Scientist: The target is a phage ABA sandwich domain-containing protein from Cohnella sp. AR92, possibly just one domain of it. Its sequence is MNTNDQPGHELNILVAEKVFGYKVYRGVIGRNTERQDGKLIYLDDYSTTWEGMRLVVEEIERRSFEWAIQGKRATVWNDDEGIDEDVKGESSPHALCLAILAALGALEGQRDETAAN

Our starting design, a 68-residue minibinder, is SIRYAGMTEAEVRRLVKTAQSLDDKPIRIVADYLEELLNIPEPSEADFEEIDSLAAHLSAAVANFLAQ

A model of the two together, with the target as the first chain:
Amino acid sequence: MNTNDQPGHELNILVAEKVFGYKVYRGVIGRNTERQDGKLIYLDDYSTTWEGMRLVVEEIERRSFEWAIQGKRATVWNDDEGIDEDVKGESSPHALCLAILAALGALEGQRDETAAN
Amino acid sequence: SIRYAGMTEAEVRRLVKTAQSLDDKPIRIVADYLEELLNIPEPSEADFEEIDSLAAHLSAAVANFLAQ
């Protein structure tokens, strides 16, 4: 799989699925039904717009990650988990999406290793 | 018999028709897609799983829409 995903629709789908846990159906997202939000809304532009990036920032903070943006560079880290992802993209939203995806991938890898006896 | 999110196929098709009548374009888009999946002559295991997931989300969205 190409790990340097391009900004746009496909990356937005990946962010919706991996970062937010949403199901995506033809550009529409269905939220987790446990909260009774039962809403179908259009897929956000996480990787291409400032408004979409803000949603990603909010989720990063909800997950207790720290973050920084400097131009087209984004860093997402959690010192307690030993996770530190520093990514350069084509824009700030793009870089941040790549950084949080990398951070969640690293977290998943560590937890799988810990669960293995 | 096959059930999708606790519904029979007939119940899901009725849900689709209701959803298609609502003034909410995201709901109609998903309803149309679900109808396409239901019409697959020989659905794969992945198709059944997607139908199940879509039926659940559409049911919740329709219920939420009508409650407002």
């Amino acid at each position: 799989m190409n790990t340097n995903d391009q900004p746009g629709h496909e990356l937005n789908i990946l962010v919706a699925e991996k970062v937010f846990g949403y199901k995506v159906y033809r550009g529409v997202i269905g939220r987790n039904t446990e909260r009774q939000d039962g809403k179908l809304i259009y897929l956000d532009d996480y990787s291409t717009t400032w408004e979409g990036m803000r949603l990603v920032v909010e989720e990063i903070e909800r997950r207790s990650f720290e973050w920084a943006i400097q131009g087209k560079r984004a860093t997402v880290w959690n010192d307690d988990e030993g996770i530190d992802e520093d990514v350069k993209g084509e824009s700030s939203p793009h870089a941040l999406c790549l950084a949080i995806l990398a951070a969640l991938g690293a977290l998943e890898g560590q937890r799988d290793e810990t669960a293995a006896n | 018999s096959i059930r999708y999110a606790g519904m029979t196929e007939a119940e899901v098709r009725r849900l689709v028709k209701t959803a298609q009548s609502l003034d909410d374009k995201p709901i109609r888009i998903v309803a149309d897609y679900l109808e396409e999946l239901l019409n697959i002559p020989e659905p794969s295991e992945a198709d059944f799983e997607e139908i199940d997931s879509l039926a659940a989300h559409l049911s919740a969205a329709v219920a939420n829409f009508l409650a407002q």

Where does it sit?

Colleague: On a site formed by the target's strand residues K23, Y25, V28 and G30, and loop residues R26, R31, N32 and Q36 through Y42. The binder presents its second and third helices there. All the structures and binding effects are computed estimates, and it would take experiments to confirm them.

Scientist: Each trial starts from the best so far, the working design, and is compared with it. What do I27K in helix 2 and L54Y in helix 3 do together?

Colleague: That variant scores far below the start. Originally, binder I27 grazes target L40 and binder L54 rests against target Y25, but the variant cannot be placed reliably. A charge near the nonpolar L40 could be unwelcome, or a tyrosine could crowd Y25. We can't separate the two, and neither is kept.

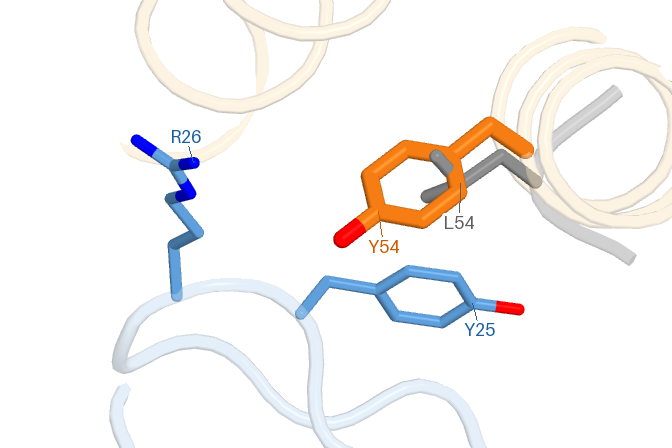
L54Y beside target Y25 and R26, with the old side chain in gray, the new one in orange and target residues in blue. Dashes in these pictures mark polar contacts in a single prediction; a bond that most other predictions lack is treated as absent in the text.

Scientist: What about I27L with L58F in helix 3, both staying hydrophobic?

Colleague: Computed binding goes down. Both positions only brush target L40, before and after, so the larger ring at 58 gains no extra hold. The contacts don't explain the decline, and the start remains the working design.

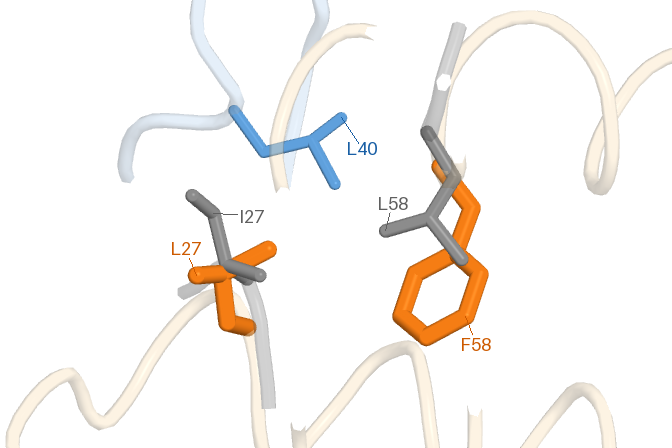
I27L and L58F near target L40.

Scientist: And two phenylalanines, I27F and N64F, the second late in helix 3?

Colleague: The pair ranks worse and is dropped. Binder F27 now sits against target L40, and F64 lies along the target's D37, G38 and K39, which N64 hardly reaches. So more contact need not help. One possible cost is covering a charged, polar loop with a ring that offers it no hydrogen bonds.

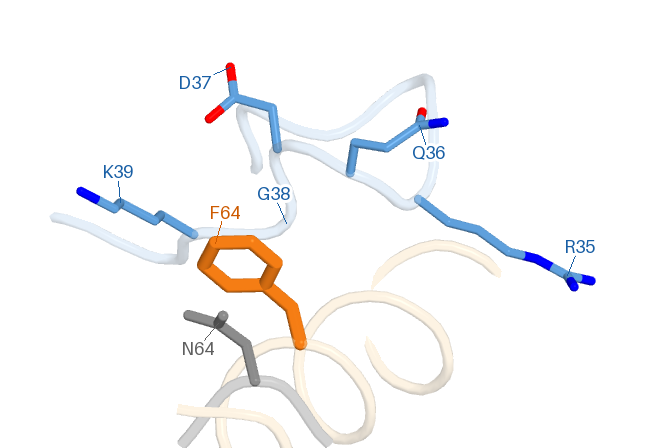
N64F beside the target stretch from R35 to K39.

Scientist: Suppose we make P26F alone, in helix 2.

Colleague: It scores below the working design. Binder P26 nestles among target V28, L40 and Y42. With phenylalanine, the binder takes a different pose, and F26 meets the target's W50, M53, R54, V57 and W67 instead. I infer that the original patch suits a compact residue. The proline stays.

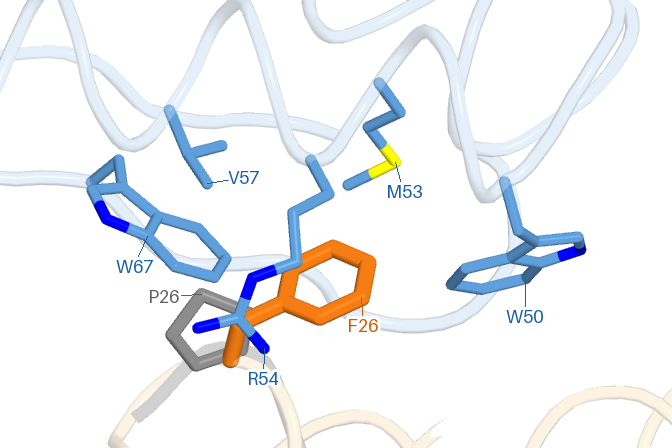
P26F with target W50, M53, R54, V57 and W67, the old binder laid onto the new pose.

Scientist: How do I51M and N64E, both in helix 3, fare?

Colleague: They are predicted to stabilize the complex, and both enter the working design. Binder position 51 has no lasting target contact with either residue. At 64, a faint touch on the loop becomes real contact with target K39. A negative side chain beside a lysine is plausible chemistry, but no salt bridge appears, and neither replacement can take sole credit.

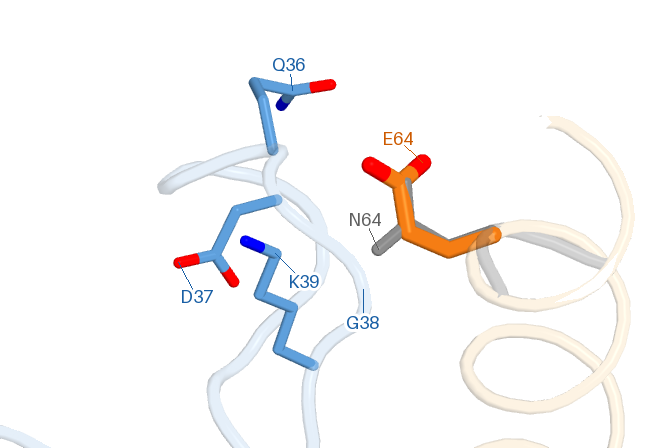
N64E beside target Q36, D37, G38 and K39.

Scientist: Next is E36L in helix 2, with Q68E at the binder's tail.

Colleague: Computed binding drops sharply, so both are discarded. Binder E36 forms a salt bridge with target R26, whereas leucine has no charge and scarcely reaches it. Binder H57 also stops resting against target Y25. Position 68 just skims target K39 either way. The lost bridge is the likelier cause, though this trial doesn't isolate it.

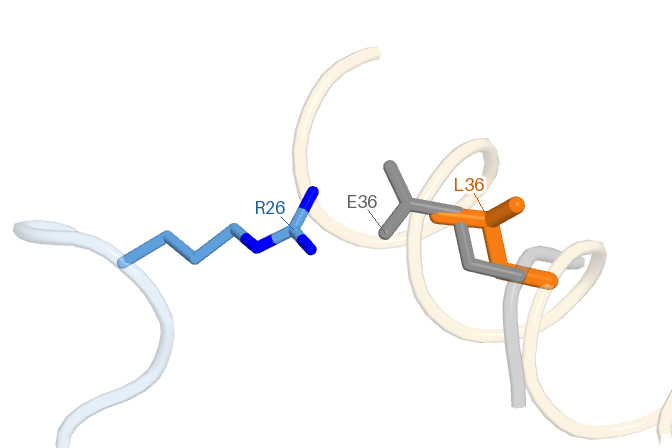
E36L next to target R26.

Scientist: What happens with Y33E, one turn earlier in helix 2?

Colleague: It ranks far worse. Binder Y33 lies against target Y25 and R26, and with glutamate there is no dependable model of the complex. An acid near an arginine might sound attractive, but the ring probably supplies a broad surface for both neighbors that glutamate cannot. We keep Y33.

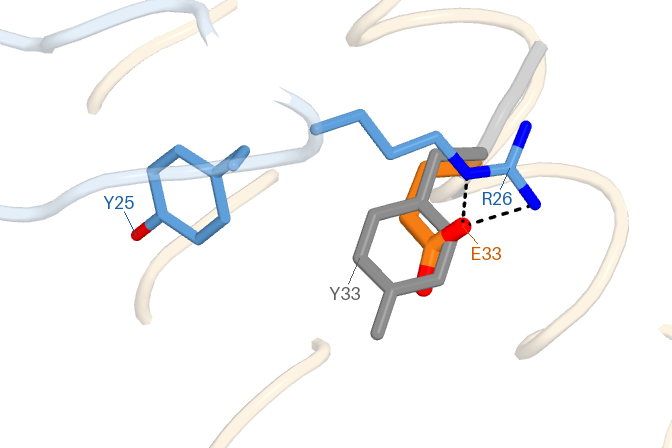
Y33E with target Y25 and R26.

Scientist: Now L54A together with E64N, which restores the original asparagine.

Colleague: This scores above the working design and replaces it. Binder A54 still contacts target Y25 and adds a hydrogen bond to it through the backbone, as does binder S53. Binder E50 gains a salt bridge with target K23. Meanwhile, position 64 trades target K39 for G38, and a backbone hydrogen bond between binder A61 and target G38 is lost. The smaller side chain may let helix 3 settle closer to Y25, although two replacements are involved.

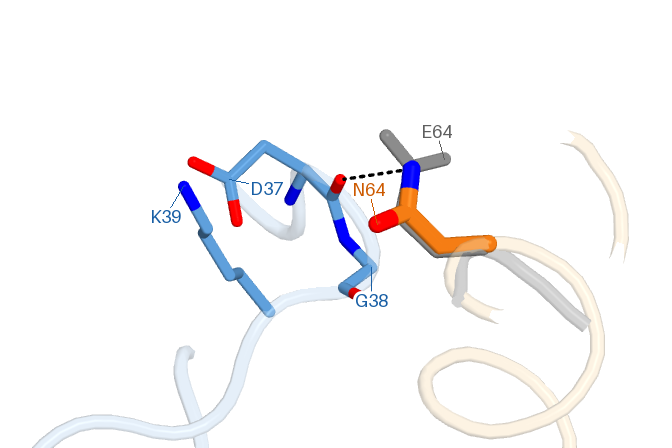
E64N beside target D37, G38 and K39.

Scientist: What if we reverse only one of them, with A54L?

Colleague: That is predicted to destabilize the complex. Leucine still touches target Y25, but the backbone hydrogen bonds from binder positions 53 and 54 disappear. So do the bridge from binder E50 to target K23 and the contact between binder V30 and Y25. This isolates the benefit of alanine, which stays. Its value seems to lie in making room for its neighbors' interactions.

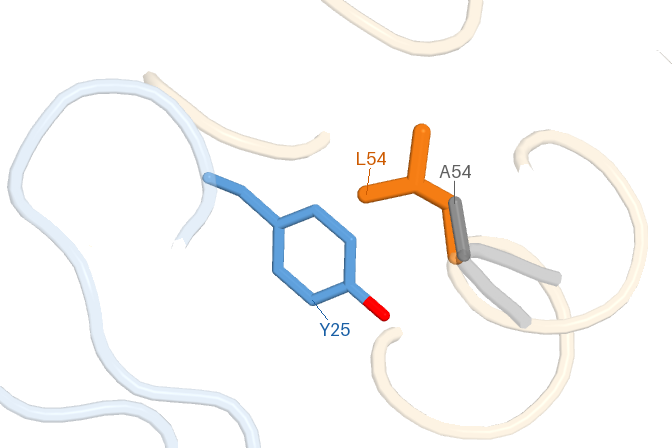
A54L against target Y25.

Scientist: Back in helix 2, how does the charge reversal E36K come out?

Colleague: Far below the working design, with no trustworthy placement for the binder. Lysine gives up the salt bridge and would put a positive charge beside target R26. Together with the leucine variant, this suggests that the position needs its negative charge, and E36 remains.

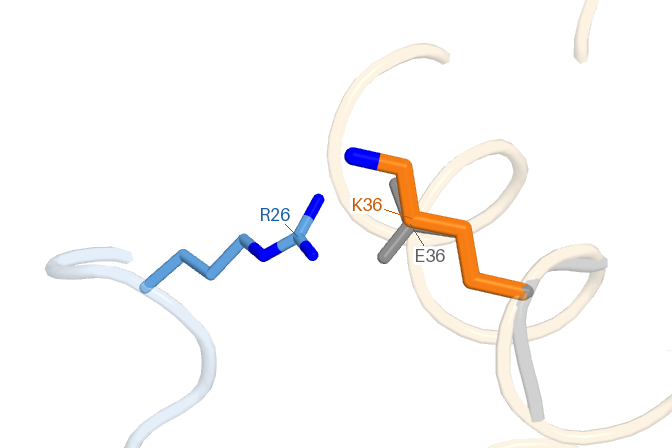
E36K near target R26, with the variant laid onto the earlier design's pose.

Scientist: And the opposite reversal, K25E, early in the same helix?

Colleague: Computed binding goes up, and E25 joins the working design. Binder K25 makes only glancing contact with target Y42, while glutamate forms a hydrogen bond with it. A carboxylate is a good acceptor for a tyrosine hydroxyl, so that may contribute, as may the change in charge itself.

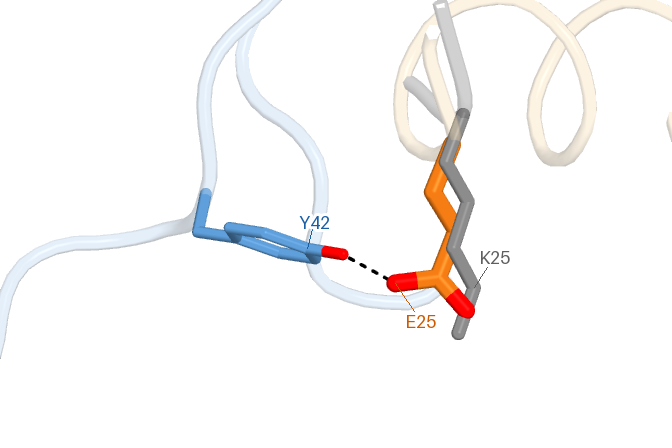
K25E beside target Y42.

Scientist: Take A61I and N64D, a turn apart in helix 3.

Colleague: They are predicted to destabilize the complex severely, and neither is adopted. In the working design, binder A61 sits against target L40, and binder N64 touches target G38 and hydrogen bonds to its backbone. The variant's pose is too uncertain to read. Isoleucine may be too bulky, or aspartate may miss the amide's ability to donate a hydrogen bond. Negative charge alone is a weak explanation, since E64 appears in a design that ranks better than the start.

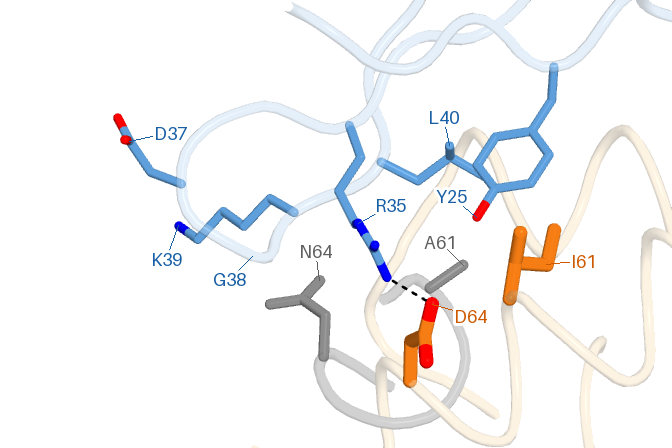
A61I and N64D with target Y25, R35, D37, G38, K39 and L40.

Scientist: Does A54I behave any differently from leucine?

Colleague: It ranks worse too. Isoleucine keeps contact with target Y25 but loses the same interactions: the backbone hydrogen bonds at binder positions 53 and 54, the V30 contact with Y25, and the E50 bridge to target K23. Two differently branched side chains giving the same result points to size. Alanine stays.

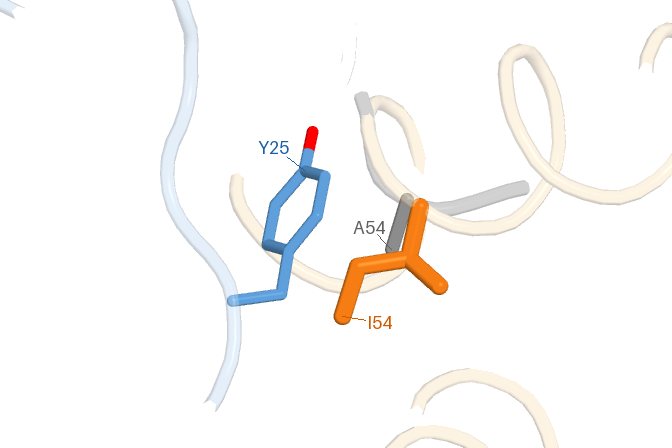
A54I against target Y25.

Scientist: What about P43K, in the loop before helix 3, plus H57D within that helix?

Colleague: Computed binding is about unchanged, so the working design stands. Position 43 stays clear of the target. Binder H57 touches target K23, Y25 and G30, and hydrogen bonds to Y25 and the backbone of R31. Aspartate retains only the interactions with Y25. Elsewhere, binder P26 picks up target I41 and binder S53 picks up K23, which may compensate. A residue with many contacts is not necessarily irreplaceable.

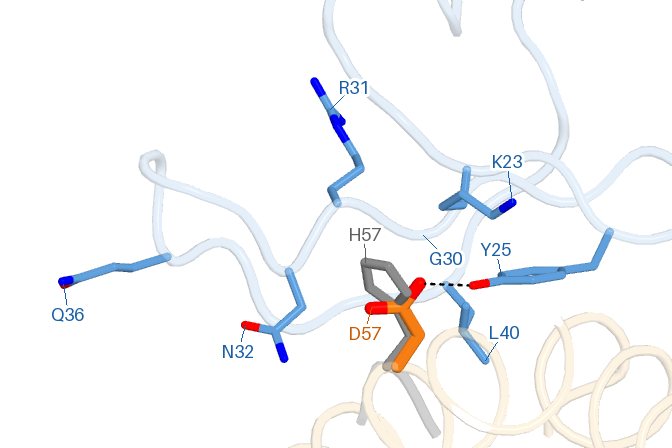
H57D among target K23, Y25, G30, R31, N32, Q36 and L40.

Scientist: And if we shorten the binder's acid at 25, with E25D?

Colleague: It scores about level, and we keep glutamate. Aspartate hardly reaches target Y42, so the hydrogen bond goes, while binder P26 gains contact with target I41 and binder I29 with Y42. Either these make up for the bond, or the advantage over lysine owes more to charge than to that bond.

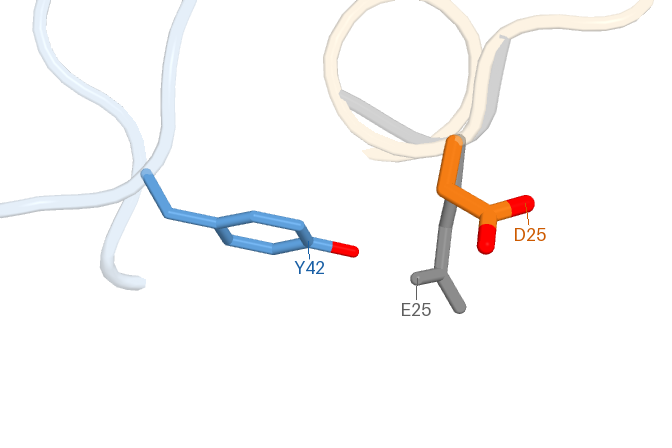
E25D beside target Y42.

Scientist: How about N39D in helix 2 and F48R in helix 3?

Colleague: The ranking hardly moves, and they aren't carried forward. Neither binder position has a steady target contact before or after, which probably explains why even these marked chemical changes have so little effect.

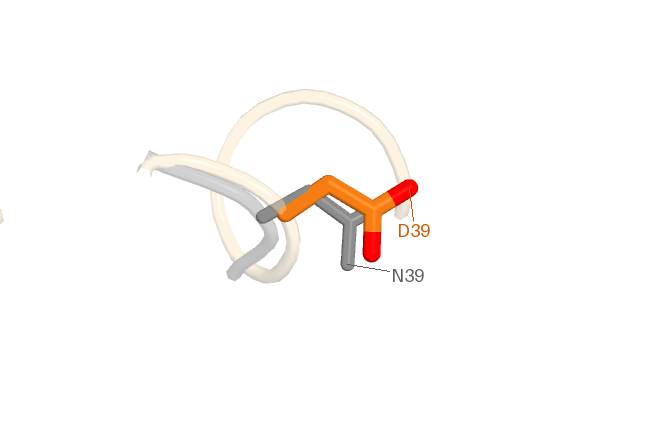
N39D, with no target residue close enough to be drawn.

Scientist: What does P26L do?

Colleague: It sends computed binding a long way down. Leucine keeps the proline's contacts with target V28, L40 and Y42 and even adds I41, so the contacts don't account for it. Given the phenylalanine result, proline's compact shape or its restraint on the backbone may be what matters. P26 is retained.

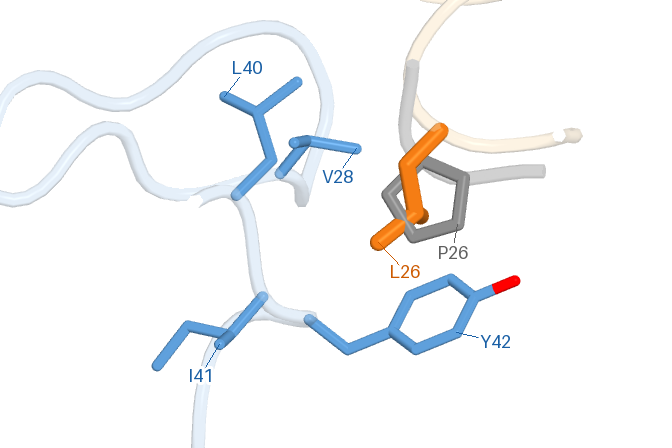
P26L among target V28, L40, I41 and Y42.

Scientist: And I29F, a turn further along helix 2?

Colleague: That ranks far worse and is set aside. Binder I29 leans on target V28, a good match of two branched nonpolar side chains. The phenylalanine variant has no reliable pose, so I can only infer that the rigid ring is too large or the wrong shape.

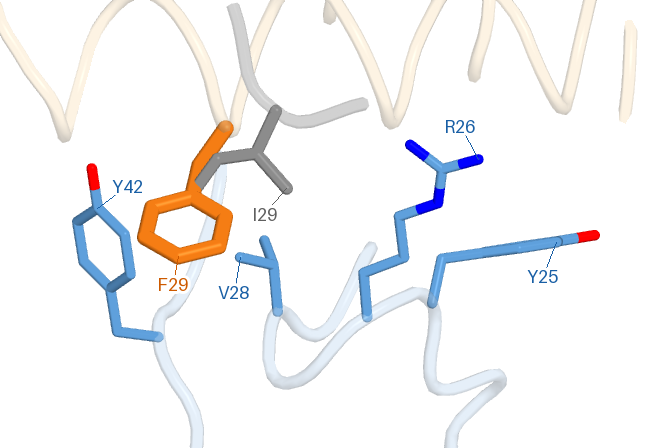
I29F with target Y25, R26, V28 and Y42.

Scientist: Which design is best overall?

Colleague: The one carrying K25E, I51M and L54A, with position 64 back at asparagine. It ranks far better than the start, and its interface is predicted with confidence, though the contribution of I51M is unresolved. Its sequence is SIRYAGMTEAEVRRLVKTAQSLDDEPIRIVADYLEELLNIPEPSEADFEEMDSAAAHLSAAVANFLAQ

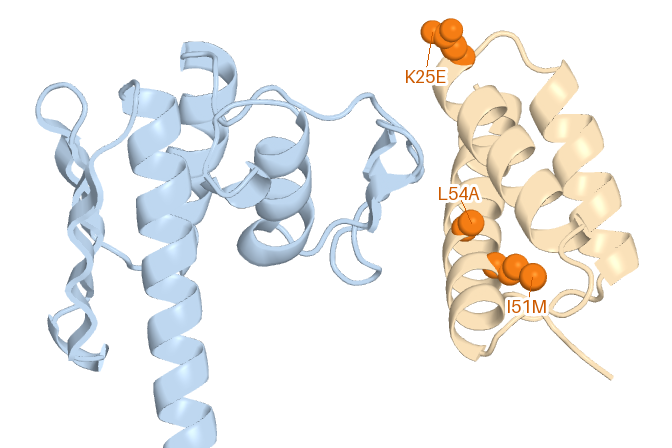
The final complex, with the target in pale blue, the binder in pale orange and side chains that differ from the start as orange spheres.

Scientist: So what does this target want from a binder?

Colleague: The predictions favor a close, compact fit on the target's V28, L40 and Y42, supplied by binder P26, I29, V30 and A61. Around target Y25, they favor an aromatic ring at binder position 33 and a small alanine at 54, which accompanies backbone hydrogen bonds from 53 and 54 and a salt bridge from E50 to target K23.

For polar partners, they favor glutamate at binder position 36 facing target R26, and either acid at 25 near Y42. Binder N64 hydrogen bonds to the target's G38 backbone, though it isn't shown to be essential, and position 57 appears to accept histidine or aspartate.

They argue against bulkier residues at binder positions 26, 29 and 54, swapping the ring at 33 for an acid, and removing or reversing the negative charge at 36. Enlarging 27, 58 or 61 is also suspect, on evidence from paired replacements only. Across this site, the predictions reward fit and charge pairing more than added hydrophobic bulk.